The target is a phage protein from Bacteroidota, possibly a single domain of it.

Target sequence: MGLQEKRAAKSIEEQYLANYQEEINEIVGKSLPITINWDTFEFDYIKFVPSVCLQRLTDGLREVCKDDMGKEAVQEGVNSIEVYCIPNEGAEAKKELKLEDGVFSLTACWGGHHSGYFIDITIREYLENNL

Starting minibinder sequence: PTLAQLLVDADPELRDFLQYARRKLREPDLTAANLVQMDNQDFYHLYRAFQEQQREQNGQAGQQPSEQATRERAAAVKRRFEAIVAAQRAADNQ

The predicted pose of the binder on its target:
């Protein structure tokens, strides 16, 4: 990862991630650490992480945790969140939501073609079907 | 306004759905072309959520169609947006 990418990533972490992390912890009722794997991001997609990744993740989690049963399911079933980016070409076929061993992984081309990443409803439905 | 936007606005279901999508996805500049780009599963989820909201607003919350009927209607709505996008592209080549 080059200097340009490192600076952009640091800016996103300082300006946005801390607030999203705090909001998600409040929604879920526990510390649920979010790791963004910046080494997988091309520079042009880093800027989309707050608006199309973190916001949609937050909105999906808010709906899952709307009642006590969903909140307990997330508390018991999800221990950490990992975010990955993939190239735009072929992203529709390669994007993935995965819950495995308590790790919820979101892999997409965040901010690329609209078929290459997820809406909040799909994130919610995935969690409801796999918790 | 673009030809695509005029054609969407002339169709109340498409107009209302695009407005819903803009609000729901927090994308105020979302276009018909963007909706056409969505994968079919995301489009279906979004359309189903729109229909559920419309039923609630009309006092019909208990009148839910089958999943198959909803998927068929979502696909038909997507094809209507595709036709509008195609019309815009044809106009751009004139």
């Amino acid at each position: 990862m080059g200097l340009q990418e490192k600076r952009a990533a640091k800016s996103i972490e300082e300006q946005y991630l801390a607030n999203y992390q705090e909001e998600i912890n409040e929604i879920v009722g526990k510390s649920l650490p979010i790791t963004i794997n910046w080494d997988t991001f091309e520079f042009d997609y880093i800027k989309f992480v707050p608006s199309v990744c973190l916001q949609r993740l937050t909105d999906g989690l808010r709906e899952v945790c709307k009642d006590d049963m969903g909140k307990e399911a997330v508390q018991e079933g999800v221990n950490s969140i990992e975010v990955y980016c993939i190239p735009n070409e072929g992203a529709e076929a390669k994007k993935e939501l995965k819950l495995e061993d308590g790790v919820f992984s979101l892999t997409a081309c965040w901010g690329g073609h609209h078929s290459g990443y997820f809406i909040d409803i799909t994130i919610r439905e995935y969690l409801e079907n796999n918790l | 306004p673009t030809l695509a936007q005029l054609l969407v606005d002339a169709d109340p279901e498409l107009r209302d759905f695009l407005q819903y999508a803009r609000r729901k996805l927090r994308e105020p500049d979302l276009t018909a072309a963007n909706l056409v780009q969505m994968d079919n599963q995301d489009f279906y989820h979004l359309y189903r959520a729109f229909q559920e909201q419309q039923r609630e607003q009309n006092g019909q919350a208990g009148q839910q169609p089958s999943e198959q009927a909803t998927r068929e209607r979502a696909a038909a709505v997507k094809r209507r947006f595709e036709a509008i996008v195609a019309a815009q592209r044809a106009a751009d080549n004139q």

All structures and binding outcomes here come from computation, not measurement.

## H45->L

The binder's H45, in helix 4, rests against target I121, T122 and E125, so what does H45->L do? It is expected to enhance affinity, and is carried forward. Leucine keeps touching I121 and T122 but leaves E125, and probably makes a better nonpolar partner for the isoleucine.

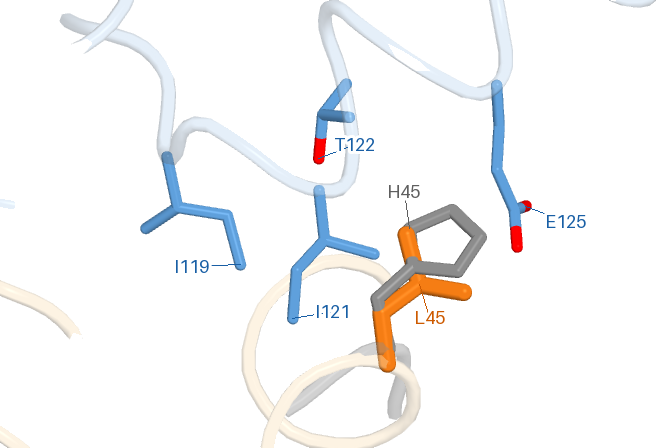
H45->L, with the old side chain gray, the new one orange, and target I119, I121, T122 and E125 blue. The close-ups each come from a single predicted structure, whose polar contacts are dashed; the text counts only contacts that most of the models share.

## K24->L, R26->P, E27->P

Binder K24, R26 and E27 form salt bridges with target D120, D59 and R56, respectively. What follows from K24->L, R26->P and E27->P? The mutant ranks far below the best design so far and cannot be placed reliably on the target. Lost charge pairing or a loop stiffened by prolines could be responsible.

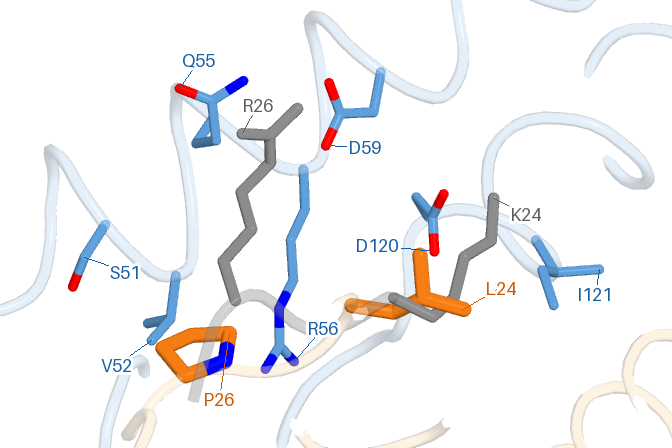
R26->P and K24->L, overlaid on the earlier pose near target Q55, D59, D120 and I121.

## D39->N, D42->Y, L45->Y

Binder D39 and D42 both pair with target K95, while L45 meets target I121 and T122. How do D39->N, D42->Y and L45->Y fare? Computed binding drops sharply, leaving no dependable model of the complex. K95 loses its acidic partners, and the rings may crowd helix 4 against the target.

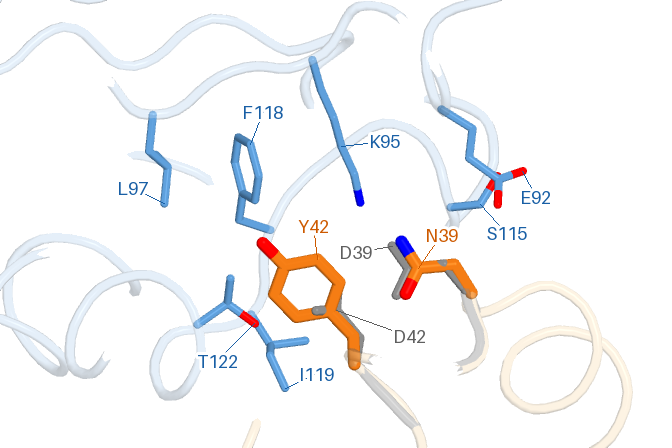
D42->Y and D39->N, overlaid on the earlier pose near target E92, K95, I119 and T122.

## L25->Y, M38->Q, D42->E

Binder L25 leans on target I119, M38 grazes it, and D42 contacts target K95, I119 and T122. What about L25->Y, M38->Q and D42->E? This mutant ranks lower. Y25 adds contact with target R56, and E42 keeps aspartate's partners while hydrogen bonding to the I119 backbone. However, binder E27 loses its hydrogen bond to target H114, and L45 leaves target T122, suggesting a shifted fit.

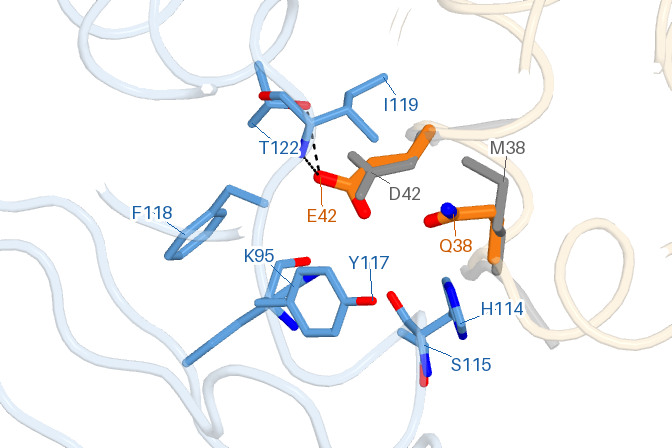
D42->E and M38->Q beside target K95, H114, I119 and T122.

## D39->R

Binder loop residue D39 pairs with target K95 but also lies against the similarly charged E92. What if D39->R reverses its charge? Binding is predicted to diminish greatly, and the binder's placement becomes uncertain. Arginine could complement E92, but may be too bulky here or repel K95.

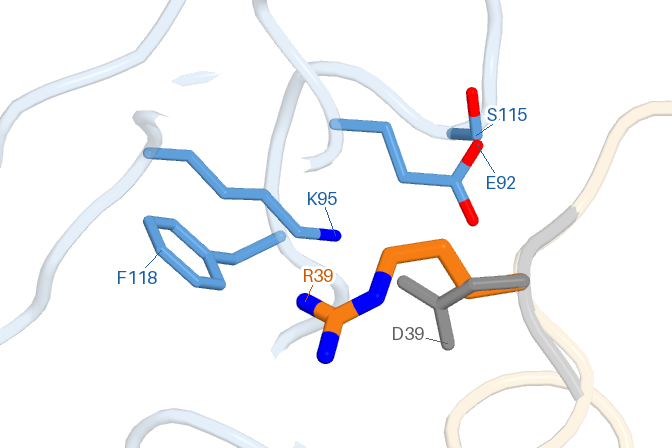
D39->R, overlaid on the earlier pose near target E92, K95 and S115.

## R26->L

The binder's loop residue R26 touches target Q55 and bridges to D59, close to the positive R62. How does R26->L compare? It ranks far worse, with no clear binding arrangement. The attraction to D59 seems to outweigh any repulsion from R62.

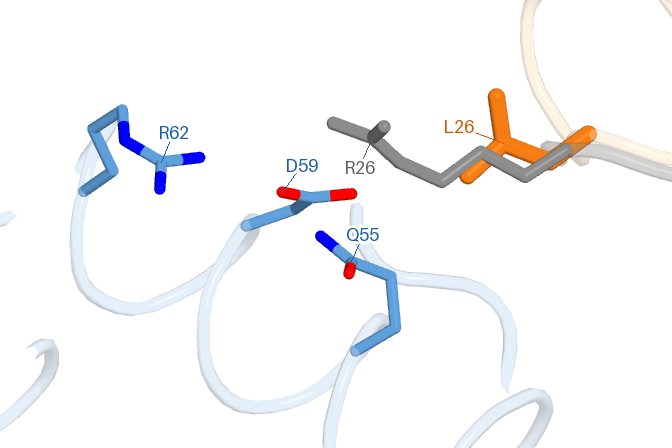
R26->L beside target Q55, D59 and R62.

## K24->L

Binder K24, in helix 2, pairs with target D120 and lies against I121. What does K24->L do alone? Computed binding falls steeply, and the new contacts are unclear. Leucine might suit I121, but cannot replace the salt bridge, which is probably the greater need.

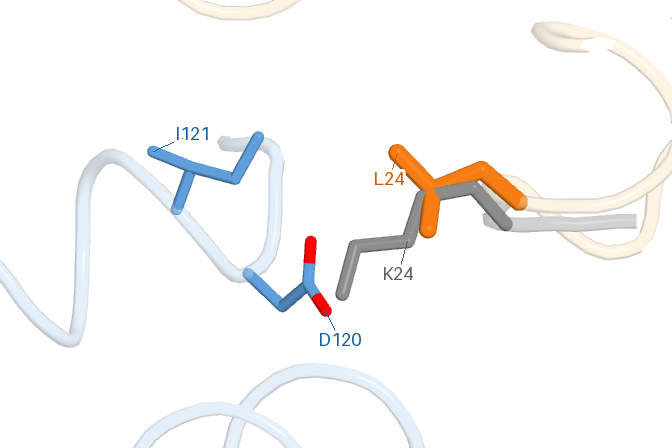
K24->L beside target D120 and I121.

## L46->F

In helix 4, binder L46 only brushes target I119 and I121. What comes of L46->F? It is expected to reduce affinity substantially, and no trustworthy complex emerges. Such light contacts do not explain the loss, though the ring might disturb the binder's own packing.

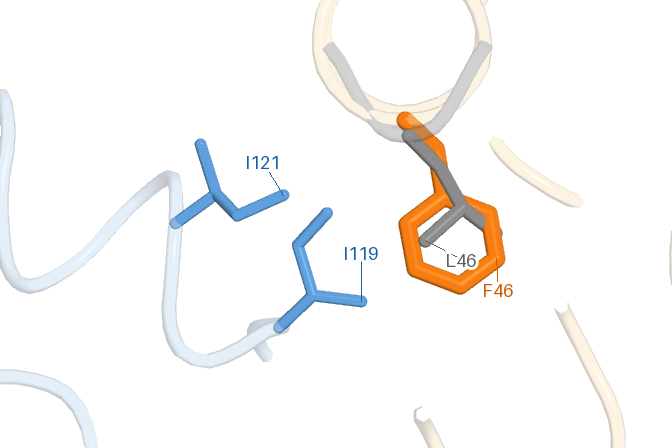
L46->F beside target I119 and I121.

## Q37->H, D42->L, L46->Y

Binder Q37 hydrogen bonds to target H114, D42 engages target K95 and T122, and L46 skims target I119 and I121. Where do Q37->H, D42->L and L46->Y lead? The mutant ranks far lower, with its position unresolved. Losing aspartate's polar bonds or placing a ring at 46 could each contribute.

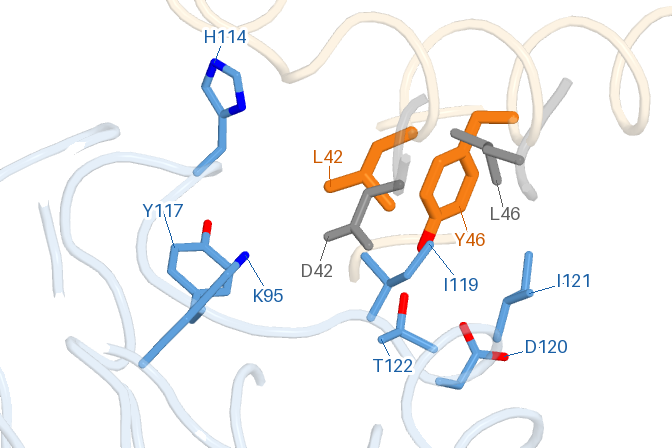
D42->L and L46->Y beside target K95, I119, I121 and T122.

## D39->T

Binder D39 sits between an attractive K95 and a repulsive E92 on the target, so what happens with D39->T? Computed binding goes up, and T39 joins L45 in the best design so far. Threonine nestles against target E92 and S115. Relieving the repulsion with a small polar residue apparently pays, even though binder D42 also loses its bridge to K95.

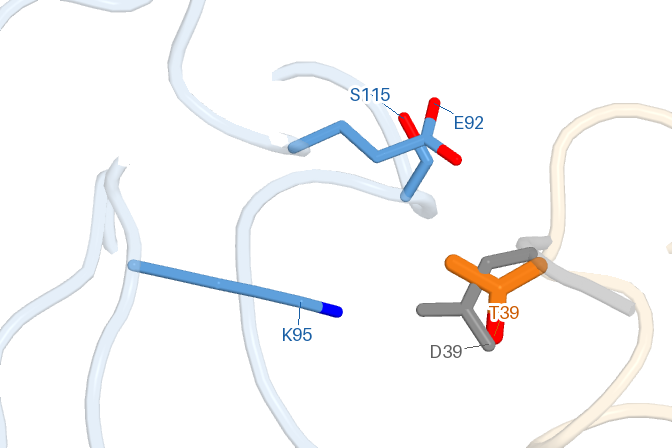
D39->T beside target E92, K95 and S115.

## K24->S, D42->P, R48->M

Binder K24 and R48 pair with target D120 and E125, and D42 hydrogen bonds to target T122. What is the effect of K24->S, D42->P and R48->M? Predicted binding plunges, with no reliable bound structure. The mutations all remove charges, and proline may also distort helix 4.

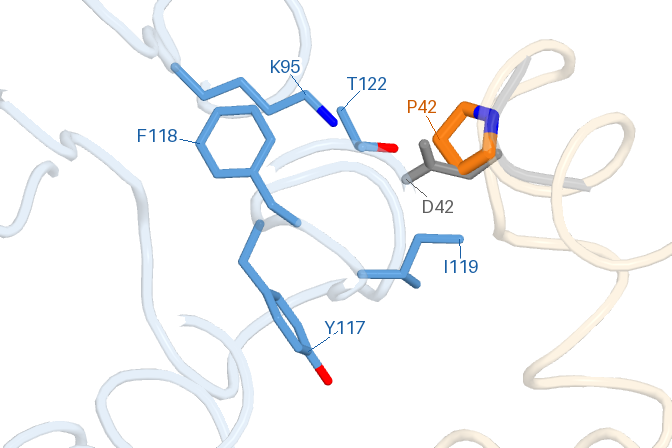
D42->P, overlaid on the earlier pose near target K95, I119 and T122.

## L25->F, M38->Y, T39->S

Binder L25 touches target I119, M38 grazes target H114 and I119, and T39 meets target E92 and S115. How do L25->F, M38->Y and T39->S compare? They are predicted to boost binding, and all are kept.

From helix 2, F25 lies against target R56 and I119. In the loop, Y38 hydrogen bonds to R56 and rests on H114 and I119, while S39 only skims threonine's partners. Binder Q37 engages target H114 more fully and D42 regains target K95, although the E27 bond to target H114 and the L45 contact with target T122 disappear. The rings plausibly cover the surface around I119 better, but no mutation can be credited alone.

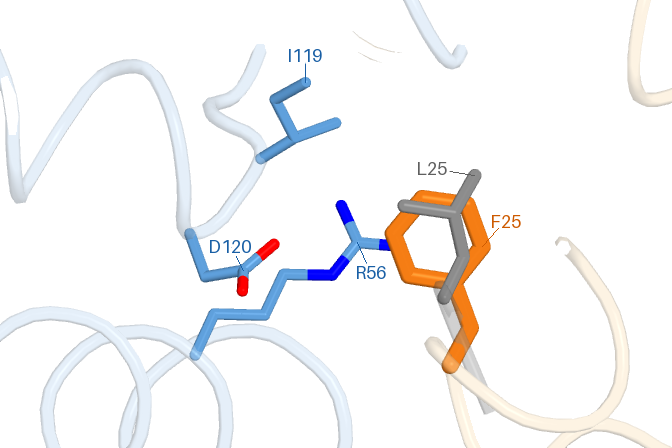
L25->F beside target R56, I119 and D120.

## D42->G

Binder D42 bridges to target K95, touches I119 and hydrogen bonds to T122. What does D42->G change? The mutant ranks far worse and has no convincing placement. Glycine lacks a side chain to make those contacts and may loosen helix 4.

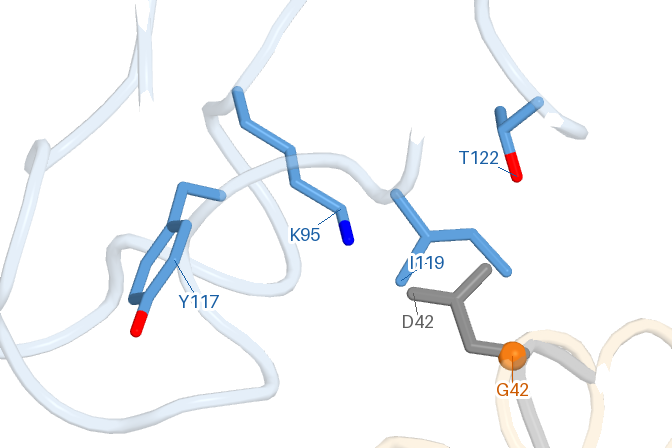
D42->G, overlaid on the earlier pose near target K95, I119 and T122.

## K24->F

With binder K24 bridging to target D120 and touching I121, how does K24->F fare? It is expected to reduce affinity greatly. Phenylalanine touches both residues but makes no salt bridge, and binder D42 loses its bridge to target K95. As with leucine, nonpolar contact seems a poor substitute for charge.

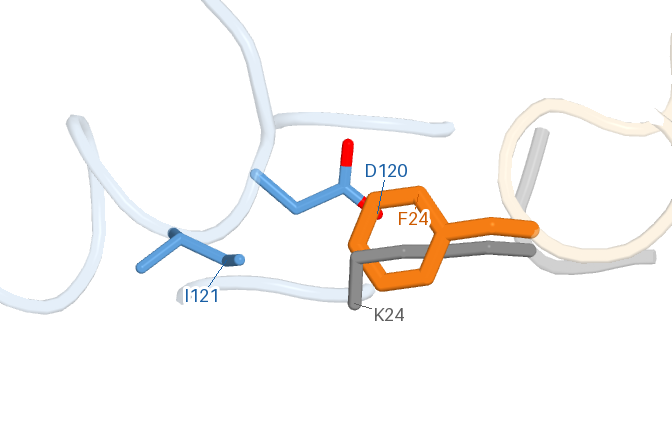
K24->F beside target D120 and I121.

## Y38->W

Binder Y38 hydrogen bonds to target R56 and covers H114 and I119. What happens with Y38->W? Computed binding goes down sharply. Tryptophan still covers both, but its hydrogen bond goes to H114 instead. Binder N34 and Q37 stop resting on that histidine, and Q37 loses its bond to the H114 backbone, so the larger ring may displace its neighbors.

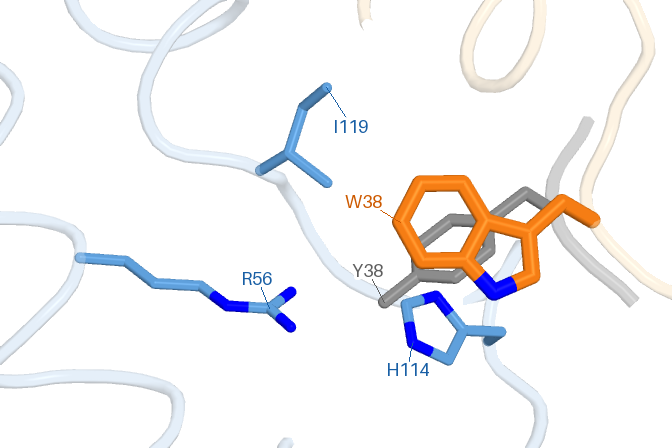
Y38->W beside target R56, H114 and I119.

## R48->W

From helix 4, binder R48 pairs with target E125 near the positive R124. Where does R48->W rank? It ranks far lower. Tryptophan finds no lasting target contact. Binder Q37 and S39 gain backbone hydrogen bonds to target S115, while Q37 loses its bond to the target H114 backbone. These shifts apparently cannot offset the missing salt bridge.

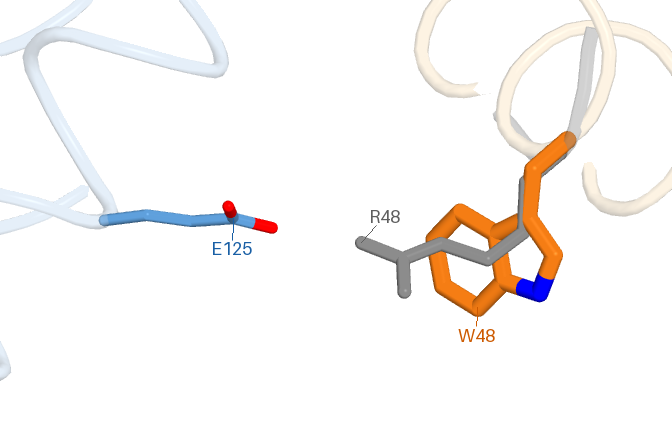
R48->W beside target E125.

## N34->D, L46->R, A49->T

Binder N34, in helix 3, touches target H114, while L46 and A49 lightly brush target I121. What do N34->D, L46->R and A49->T bring? They are predicted to diminish binding severely, leaving the complex poorly defined. A charge beside the target's isoleucines may be costly, but the effects cannot be separated.

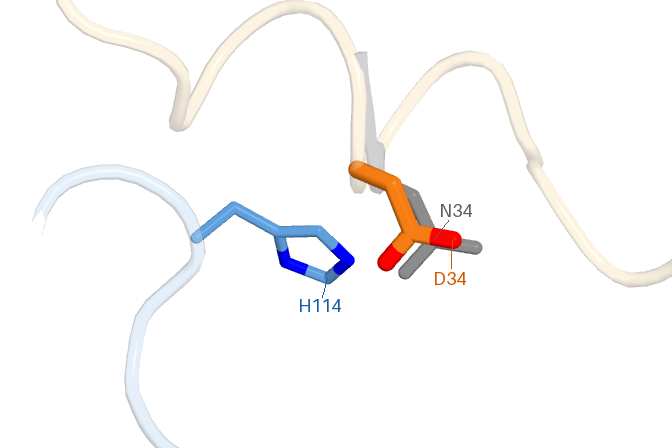
N34->D, overlaid on the earlier pose near target H114.

## Q37->Y

In helix 3, binder Q37 touches target H113 and H114, hydrogen bonding to the latter's side chain and backbone. How does Q37->Y do? It ranks much worse. Tyrosine touches both histidines without those bonds, and binder D42 loses its bridge to target K95. Glutamine's amide probably supplies a polar fit that the ring cannot.

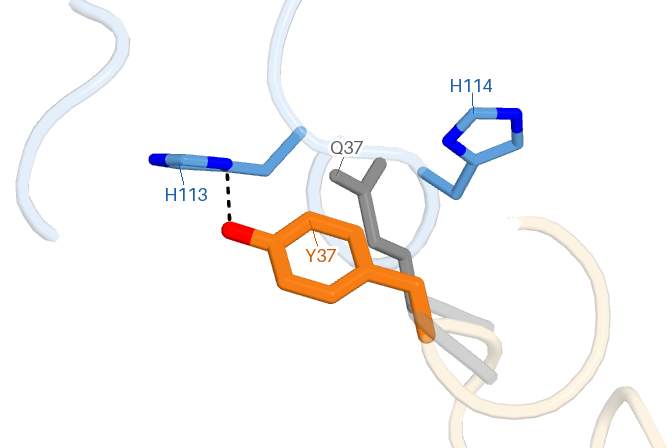
Q37->Y beside target H113 and H114.

## S39->A

Binder S39 makes only glancing contact with target E92 and S115, so what does S39->A do? Computed binding falls steeply, and the bound arrangement is uncertain. The contacts do not explain this, although the hydroxyl may help shape the binder's loop.

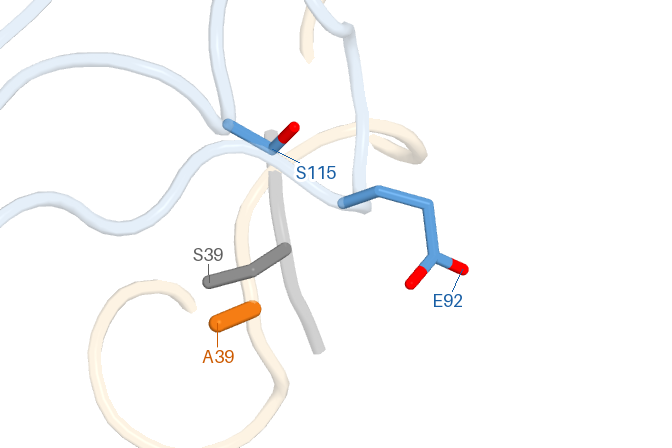
S39->A beside target E92 and S115.

## What this target wants

The best design overall carries L25->F, M38->Y, D39->S and H45->L. It ranks far higher than the start, and its interface is predicted with confidence.

Final sequence: PTLAQLLVDADPELRDFLQYARRKFREPDLTAANLVQYSNQDFYLLYRAFQEQQREQNGQAGQQPSEQATRERAAAVKRRFEAIVAAQRAADNQ

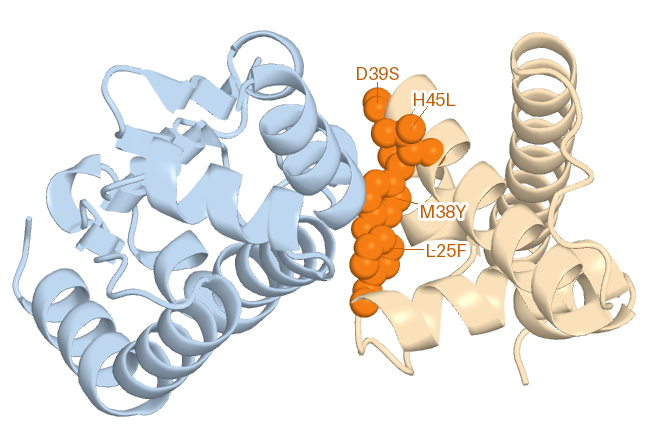
The final complex, with the target pale blue, the binder pale orange and the side chains that differ from the start as orange spheres.

The predictions favor nonpolar cover for target I119 and I121. Leucine at binder position 45 suits I121, while F25 and Y38, introduced together with S39, cover I119 and reach target R56.

Around that patch, they favor complementary charges: binder K24 with target D120, R26 with D59, D42 with K95, and R48 with E125. Binder E27 also pairs with target R56, though it is never changed alone. Position 37 does best with glutamine hydrogen bonding to target H114, and position 39 with a small, neutral side chain bearing a hydroxyl.

The predictions argue against removing the charges at 24, 26, 42 or 48, and against tyrosine at 37, tryptophan at 38, arginine or alanine at 39, and phenylalanine at 46. Even positions that hardly touch the target, such as 39 and 46, can strongly affect computed binding.